# Side-chain choices for a minibinder against a TIM barrel protein

The surface this minibinder covers is mostly helical and rich in charge, with arginines, lysines and acidic residues around a few nonpolar side chains. It belongs to a xylose isomerase-like TIM barrel domain-containing protein from Bacillota.

Target sequence: MWKGGCDMEIGVFSKTYETSDLRDTYRRMTGQGIYHTQFNLANAGLATLPENIRDEDIEHIRKLTEEFGITIDAITGTFNMIDPDEEARRKGCGQLAVQCRIARELNIPVVTLCTGSKNPESKWKWHDDNLKRSSWDDLMRSTEAVLKYAEDNHVYLGVETEASNIVNTPARARKYLDTVGSPWLKIIMDGANLFRPRQVPDMKNVLSEAFDLLGGDIVLAHAKDFSLDGTLSFVAVGQGILDFPYYIGLLKKSGYDGALIMHGLSEQQVPESMRFLEGML

Starting binder: MSKKIEELMIQLYDLVLEYFGMDKELEDLAALIKILLGAKTQEEFFKTANEFANDVEDAIVIAKAKGLDTSEVEKLVKELFKEAEKFEEEMKK

Computed backbone of the complex, before any changes:
Amino acid sequence: MWKGGCDMEIGVFSKTYETSDLRDTYRRMTGQGIYHTQFNLANAGLATLPENIRDEDIEHIRKLTEEFGITIDAITGTFNMIDPDEEARRKGCGQLAVQCRIARELNIPVVTLCTGSKNPESKWKWHDDNLKRSSWDDLMRSTEAVLKYAEDNHVYLGVETEASNIVNTPARARKYLDTVGSPWLKIIMDGANLFRPRQVPDMKNVLSEAFDLLGGDIVLAHAKDFSLDGTLSFVAVGQGILDFPYYIGLLKKSGYDGALIMHGLSEQQVPESMRFLEGML
Amino acid sequence: MSKKIEELMIQLYDLVLEYFGMDKELEDLAALIKILLGAKTQEEFFKTANEFANDVEDAIVIAKAKGLDTSEVEKLVKELFKEAEKFEEEMKK
Repeated sequence: MWKGGCDMEIGVFSKTYETSDLRDTYRRMTGQGIYHTQFNLANAGLATLPENIRDEDIEHIRKLTEEFGITIDAITGTFNMIDPDEEARRKGCGQLAVQCRIARELNIPVVTLCTGSKNPESKWKWHDDNLKRSSWDDLMRSTEAVLKYAEDNHVYLGVETEASNIVNTPARARKYLDTVGSPWLKIIMDGANLFRPRQVPDMKNVLSEAFDLLGGDIVLAHAKDFSLDGTLSFVAVGQGILDFPYYIGLLKKSGYDGALIMHGLSEQQVPESMRFLEGML
Repeated sequence: MSKKIEELMIQLYDLVLEYFGMDKELEDLAALIKILLGAKTQEEFFKTANEFANDVEDAIVIAKAKGLDTSEVEKLVKELFKEAEKFEEEMKK
């Protein structure tokens, strides 16, 4: 059987580098030996979700990406899809049209999403209204709106589970995918996002069940770690308790061969996290 | 009205038990029934009923992945959401 270069490449979330100058971002990234990224426009001095974009800005990104030999595996598109402020929801959906166009023009295969929260302070904070049917209906409306842009531009929308969001379990993510029924709605797998504290003792089963439900729909994978000391805290990959050999084994078994994007770490932590992952790939 | 919600939660627990036996997911559902029966505030009551309904929906997804017929449970969980909404609306009066 032919066994081409199917090994997962290590990538990094671009905001790991705290700079708004794109050349500086790419210099730091490639200086650490990384050529794959989930890209946030803020690293190019733009809004994360601009309301419009100039052709010159897209060309600037294209030229530097080519110059440094970077592959942009995904572009950040996260907004609060169930924001209690309906006008904010509509604005976010319109901003997704811009992200999908940028992705098409730069040959970026994935726009990242979260599903959001009814918490008026932040999409990253839980609100009990996330449990209500009406909040699910809001998610369906926002998804229908943004999915049109993904389809028109031939780009995947990648969603990950998030404890603070309405889609906070693999089962709810499976329900979300099945209800929407679009080939353009896919999963970002992040092993650290799969756990409530009480599930940690059953880690391999939690991981296996998530892959049984979602493994066929993965378009991007994250490497993020967590620790548990009374509460669950995200840490740099290699610094926590996530069973990375098992998680990576499940990724390979699912047929995923894209980049493994490091998340939730500082620039200074990147070299050690890379050494940790390279021993397992 | 609150009695109807309690009856639906017990019926749903019994049906989900048939899918999974006495595993951890069912311990969690049983704990939610106990919390709801002792709820001190209307807000806690609504939260617990909604949480239970969402956990049953997760169980439905898993059961469907195993090829089980979940149509009866699906019908009852929709009714639970509806009854929780009606109870909340009546408390605003």

The binder has 93 residues, and every residue numbered above 100 here is the target's. All structures and binding outcomes below come from computation, not from measurement. Each trial is compared with the parent, the best design so far.

## Trial 1: tryptophan in place of Asp28, leucine in place of Val61

Problem: The binder's Asp28 forms a salt bridge with the target's Arg198, and Val61 rests against Ala171 and Arg174. How do larger side chains fare?

Solution: Predicted affinity falls sharply, and the parent stays. No reliable pose emerges, so the lost charge and the added bulk both remain possible causes.

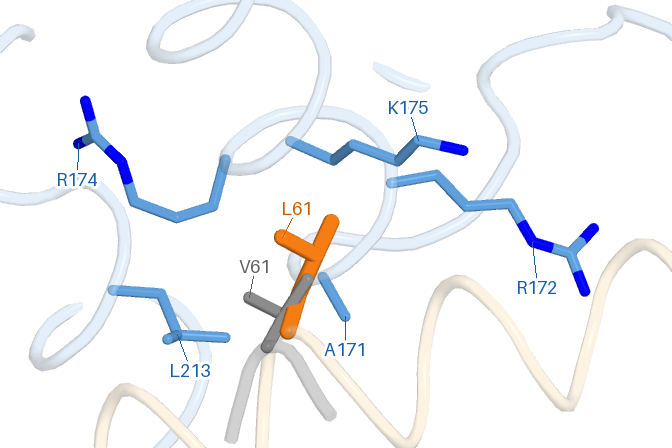
Leucine in place of Val61, overlaid on the parent's pose near Ala171 and Arg174, with the old side chain gray, the new one orange and target residues blue. The close-ups each come from a single predicted structure, whose polar contacts are dashed; a bond that most other predictions lack is treated as absent in the text.

## Trial 2: leucine in place of Asn50

Problem: Asn50 lies against the target's Leu131. What happens when it becomes nonpolar?

Solution: This variant is far inferior by the score and is dropped. Its placement is uncertain, and the parent's contacts do not explain the loss.

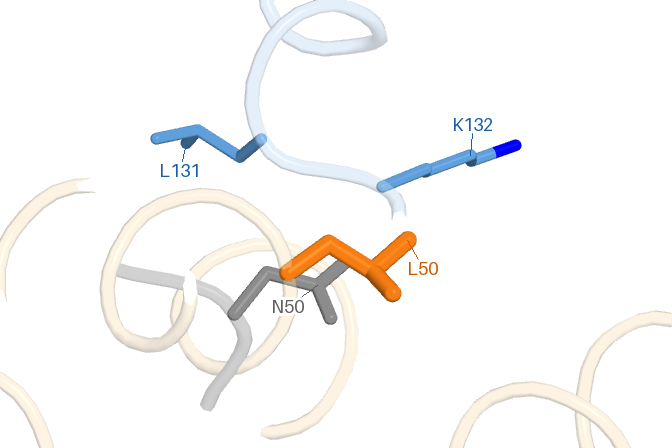
Leucine in place of Asn50, overlaid on the parent's pose beside Leu131 and Lys132.

## Trial 3: glutamine in place of Asp58

Problem: Asp58 hydrogen-bonds to Thr169, contacts Ala171 and forms a salt bridge with Arg172. What does a longer, neutral side chain do?

Solution: Predicted binding is greatly reduced, so aspartate stays. No dependable complex is modelled, but glutamine cannot form the salt bridge and may fit poorly.

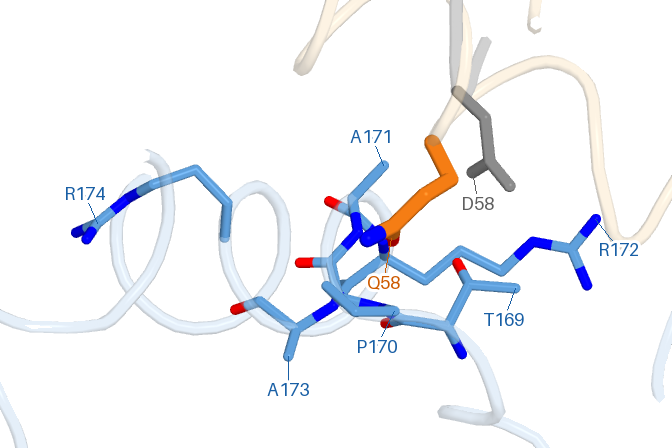
Glutamine in place of Asp58, overlaid on the parent's pose near Thr169, Ala171 and Arg172.

## Trial 4: glutamine in place of Glu57

Problem: Glu57 pairs with the target's Arg133 and Lys175. How does a similar shape without the charge compare?

Solution: The mutation is expected to reduce affinity severely and is discarded. The pose is unresolved, though the outcome suggests that these basic neighbours favor an acid.

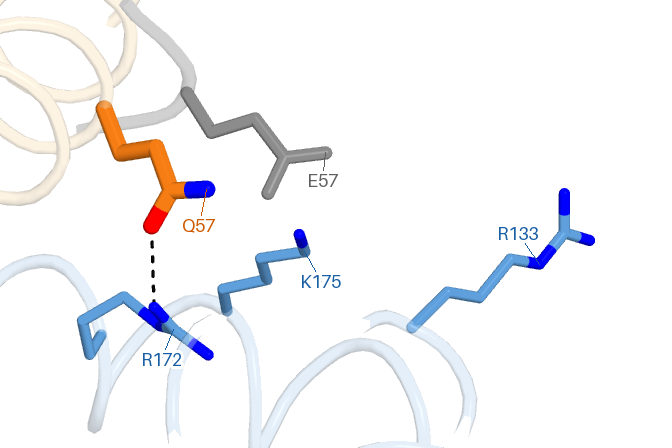
Glutamine in place of Glu57, with Arg133, Arg172 and Lys175.

## Trial 5: threonine in place of Asn54, serine in place of Asp58

Problem: Asn54 sits against Leu131 and Arg172 and hydrogen-bonds to the Leu131 backbone, while Asp58 engages Thr169, Ala171 and Arg172. What do short hydroxyl side chains offer?

Solution: Predicted affinity falls steeply, and neither mutation is kept. There is no trustworthy pose, but the shorter side chains may fail to reach their partners.

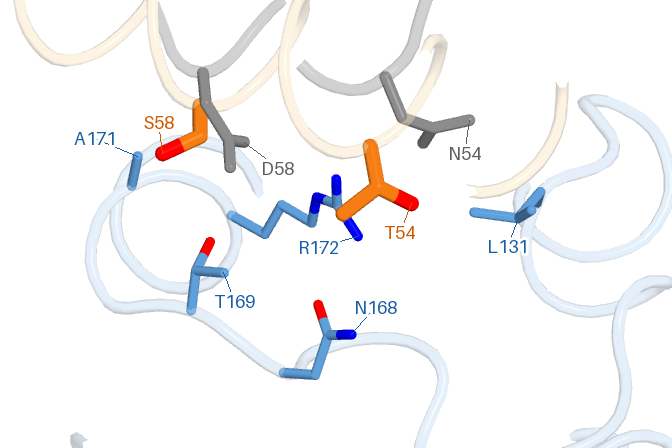
Threonine in place of Asn54 and serine in place of Asp58, overlaid on the parent's pose near Leu131, Thr169 and Arg172.

## Trial 6: glutamine in place of Glu51

Problem: Glu51 only grazes Leu131. Does its charge matter?

Solution: Predicted binding is improved, and this variant becomes the parent. Gln51 settles against Leu131, perhaps because a neutral amide is easier to place beside a hydrocarbon. Elsewhere, Asp28 gains a salt bridge to Arg196 and Asn54 a hydrogen bond to Arg172, while Asp55 loses its bridge to Arg172.

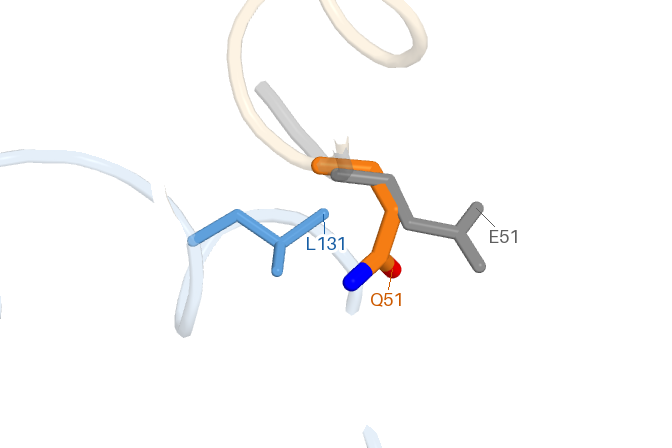
Glutamine in place of Glu51, beside Leu131.

## Trial 7: glutamate in place of both Gln42 and Asp58

Problem: Gln42 has no lasting target contact, whereas Asp58 meets Thr169, Ala171 and Arg172. What follows from adding one acid and lengthening another?

Solution: By the score the pair is far inferior, and the parent stands. No pose is convincing. Position 58 may need aspartate's exact length, although the two mutations are not separated.

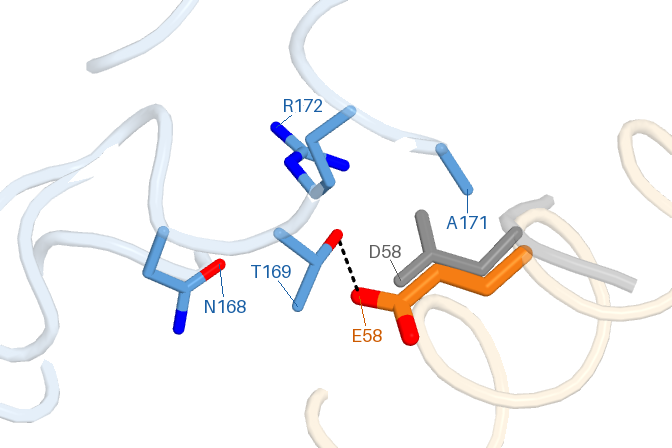
Glutamate in place of Asp58, with Thr169, Ala171 and Arg172.

## Trial 8: proline in place of Asp23, aspartate in place of Glu57, glutamine in place of Phe81

Problem: Asp23, in a loop, makes no regular target contact. Glu57 bridges Arg133 and Lys175, and Phe81 leans on Arg133. How does the combination fare?

Solution: Predicted affinity falls, and all three are dropped. Asp57 retains only Lys175, and neither Pro23 nor Gln81 holds a target contact. Asp58 stops resting on Arg172, though Asn54 gains a backbone hydrogen bond there. A looser hold on Arg133 is a plausible cause.

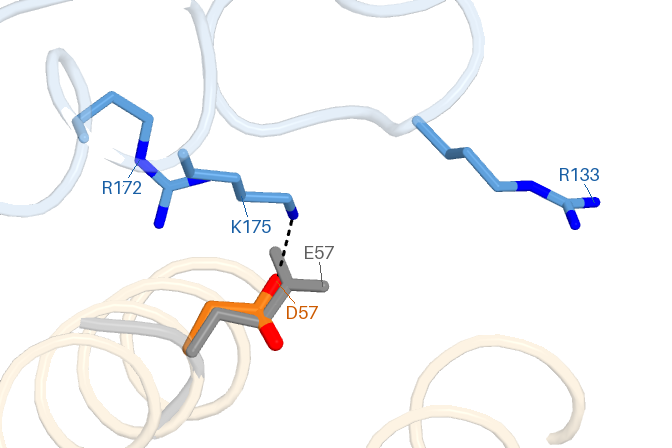
Aspartate in place of Glu57, with Arg133, Arg172 and Lys175.

## Trial 9: alanine in place of Lys75, aspartate in place of Lys82

Problem: Neither lysine, both on the binder's fourth helix, touches the target consistently. Does replacing them matter?

Solution: Together the mutations are expected to enhance affinity, and both carry forward. Asp82 forms a salt bridge with Arg133, while Ala75 stays off the interface. Ile62 reaches Ala171, and Arg172 gains a backbone hydrogen bond with Asn54 but loses its packing with Asp58. The new bridge may help, as may less positive charge near a basic patch.

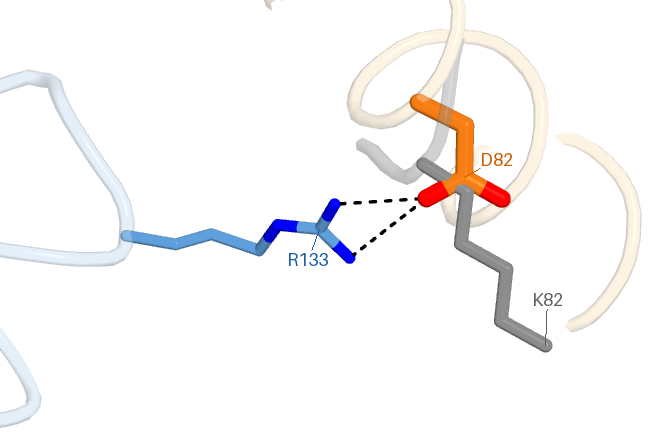
Aspartate in place of Lys82, beside Arg133.

## Trial 10: tyrosine in place of Lys47, leucine in place of both Asn50 and Ala65

Problem: Lys47 forms a salt bridge with Asp128, Asn50 contacts Leu131, and Ala65 just brushes Leu213. What does a more hydrophobic third helix do?

Solution: The variant is superior by the score and becomes the parent. Tyr47 lies against Asp128 and Lys132 and hydrogen-bonds to Asp129. Leu50 covers Leu131 and Lys132, and Leu65 meets Asp212 and Leu213. Broader packing probably helps, but no single mutation can be credited. Leu50 alone fares badly in trial 2, so its effect appears to depend on context.

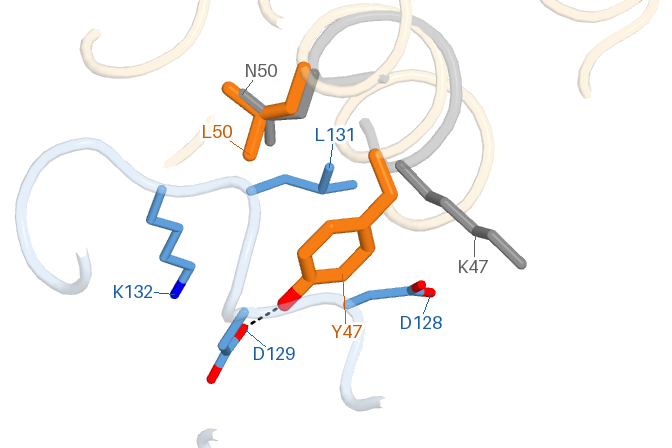
Tyrosine in place of Lys47 and leucine in place of Asn50, with Asp128, Asp129, Leu131 and Lys132.

## Trial 11: phenylalanine in place of both Tyr47 and Leu50, valine in place of Phe81

Problem: Tyr47 contacts Asp128, Asp129 and Lys132, Leu50 contacts Leu131 and Lys132, and Phe81 contacts Arg133. How do other hydrophobic shapes compare?

Solution: Predicted binding is reduced, so the parent stays. All three positions keep their packing partners, but the hydrogen bond to Asp129 disappears, as do the contacts of Phe46 with Lys132 and Ile62 with Ala171. Any of these losses could contribute.

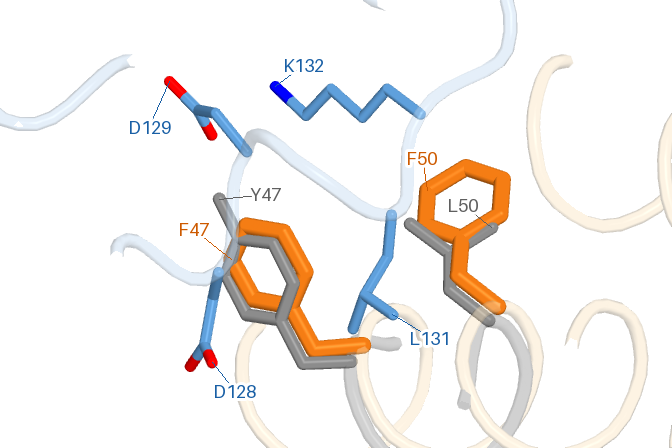
Phenylalanine in place of both Tyr47 and Leu50, with Asp128, Asp129, Leu131 and Lys132.

## Trial 12: glutamine in place of Asp28, aspartate in place of Asn54

Problem: Asp28 pairs with Arg196 and Arg198, and Asn54 hydrogen-bonds to Leu131 and Arg172. What if the negative charge moves from one site to the other?

Solution: Predicted affinity falls a long way, and the variant is set aside. Gln28 only skims Arg198. Asp54 still touches Leu131 and forms a salt bridge with Arg172, but asparagine's hydrogen bonds are gone, and Ile62 leaves Ala171. One new bridge apparently cannot repay these losses.

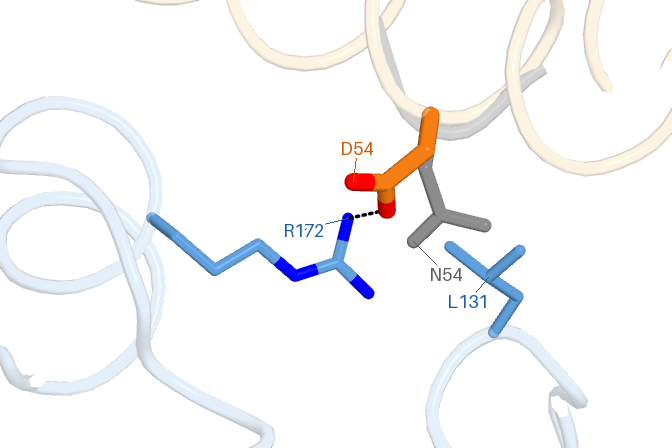
Aspartate in place of Asn54, with Leu131 and Arg172.

## Trial 13: glutamine in place of Asn54

Problem: Asn54 bonds to the Leu131 backbone and to Arg172. How does an amide one carbon longer behave?

Solution: Predicted binding is essentially unchanged, and asparagine stays. Gln54 keeps the packing and a backbone hydrogen bond with Arg172, loses the other hydrogen bonds and finds one to Asn168, which may compensate. Ile62 again loses Ala171.

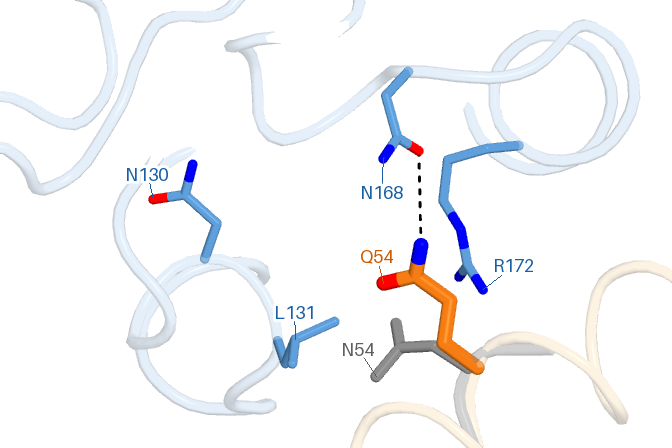
Glutamine in place of Asn54, with Leu131, Asn168 and Arg172.

## Trial 14: phenylalanine in place of Leu50

Problem: Leu50 rests on Leu131 and Lys132. What does the aromatic ring do by itself?

Solution: The two designs are about level by the score, so leucine remains. Phe50 covers the same residues, although Phe46 loses Lys132. This suggests that the decline in trial 11 involves position 47, position 81 or both.

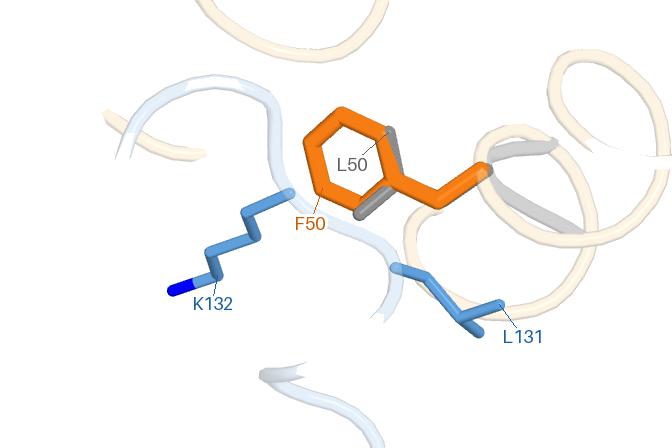
Phenylalanine in place of Leu50, with Leu131 and Lys132.

## Trial 15: glutamate in place of both Tyr47 and Asp82

Problem: Tyr47 engages Asp128, Asp129 and Lys132, while Asp82 pairs with Arg133. How does glutamate suit these sites?

Solution: The pair is expected to reduce affinity and is not kept. Glu47 loses Asp129 and Lys132 and puts a negative charge beside Asp128, while Glu82 scarcely reaches Arg133. Repulsion and the lost contacts may both count.

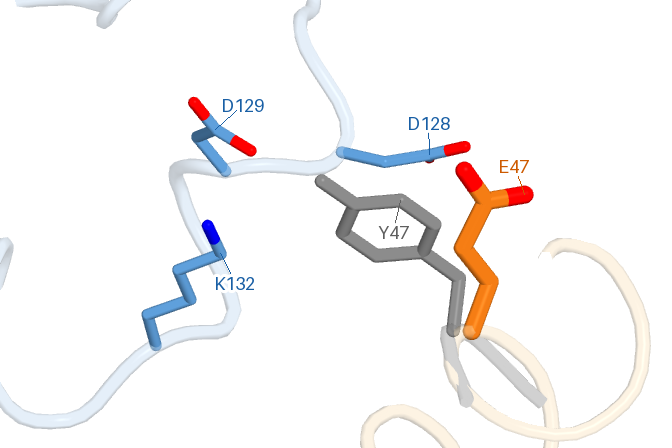
Glutamate in place of Tyr47, with Asp128, Asp129 and Lys132.

## The final design

The best design is the trial 10 variant, which carries Tyr47, Leu50, Gln51, Leu65, Ala75 and Asp82. It is far superior to the start by the score, and its interface is predicted with confidence.

Final binder: MSKKIEELMIQLYDLVLEYFGMDKELEDLAALIKILLGAKTQEEFFYTALQFANDVEDAIVIAKLKGLDTSEVEALVKELFDEAEKFEEEMKK

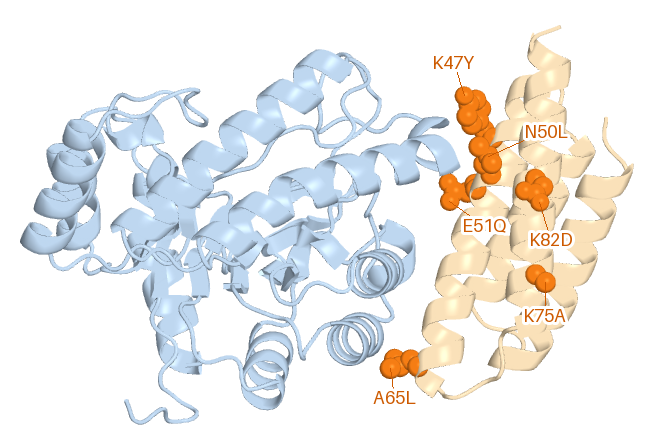
The final complex, with the target pale blue, the binder pale orange and side chains that differ from the start as orange spheres.

## What this target wants from a binder

The predictions favor acids facing the target's basic residues: Asp28 at Arg196 and Arg198, Glu57 at Arg172 and Lys175, Asp58 at Arg172, and Asp82 at Arg133. Beside Leu131 they favor neutral amides, with glutamine at 51 and asparagine or glutamine at 54.

Around this polar centre, the favored designs pack with tyrosine at 47, leucine or phenylalanine at 50, valine at 61, leucine at 65 and phenylalanine at 81. Several of these choices are tested only in combination.

The predictions argue against neutralizing Glu57, replacing Asp58, or adding Leu50 alone to the starting design. More tentatively, they disfavor removing the charge at 28, placing an acid at 47 or 54, and giving up contacts with Arg133.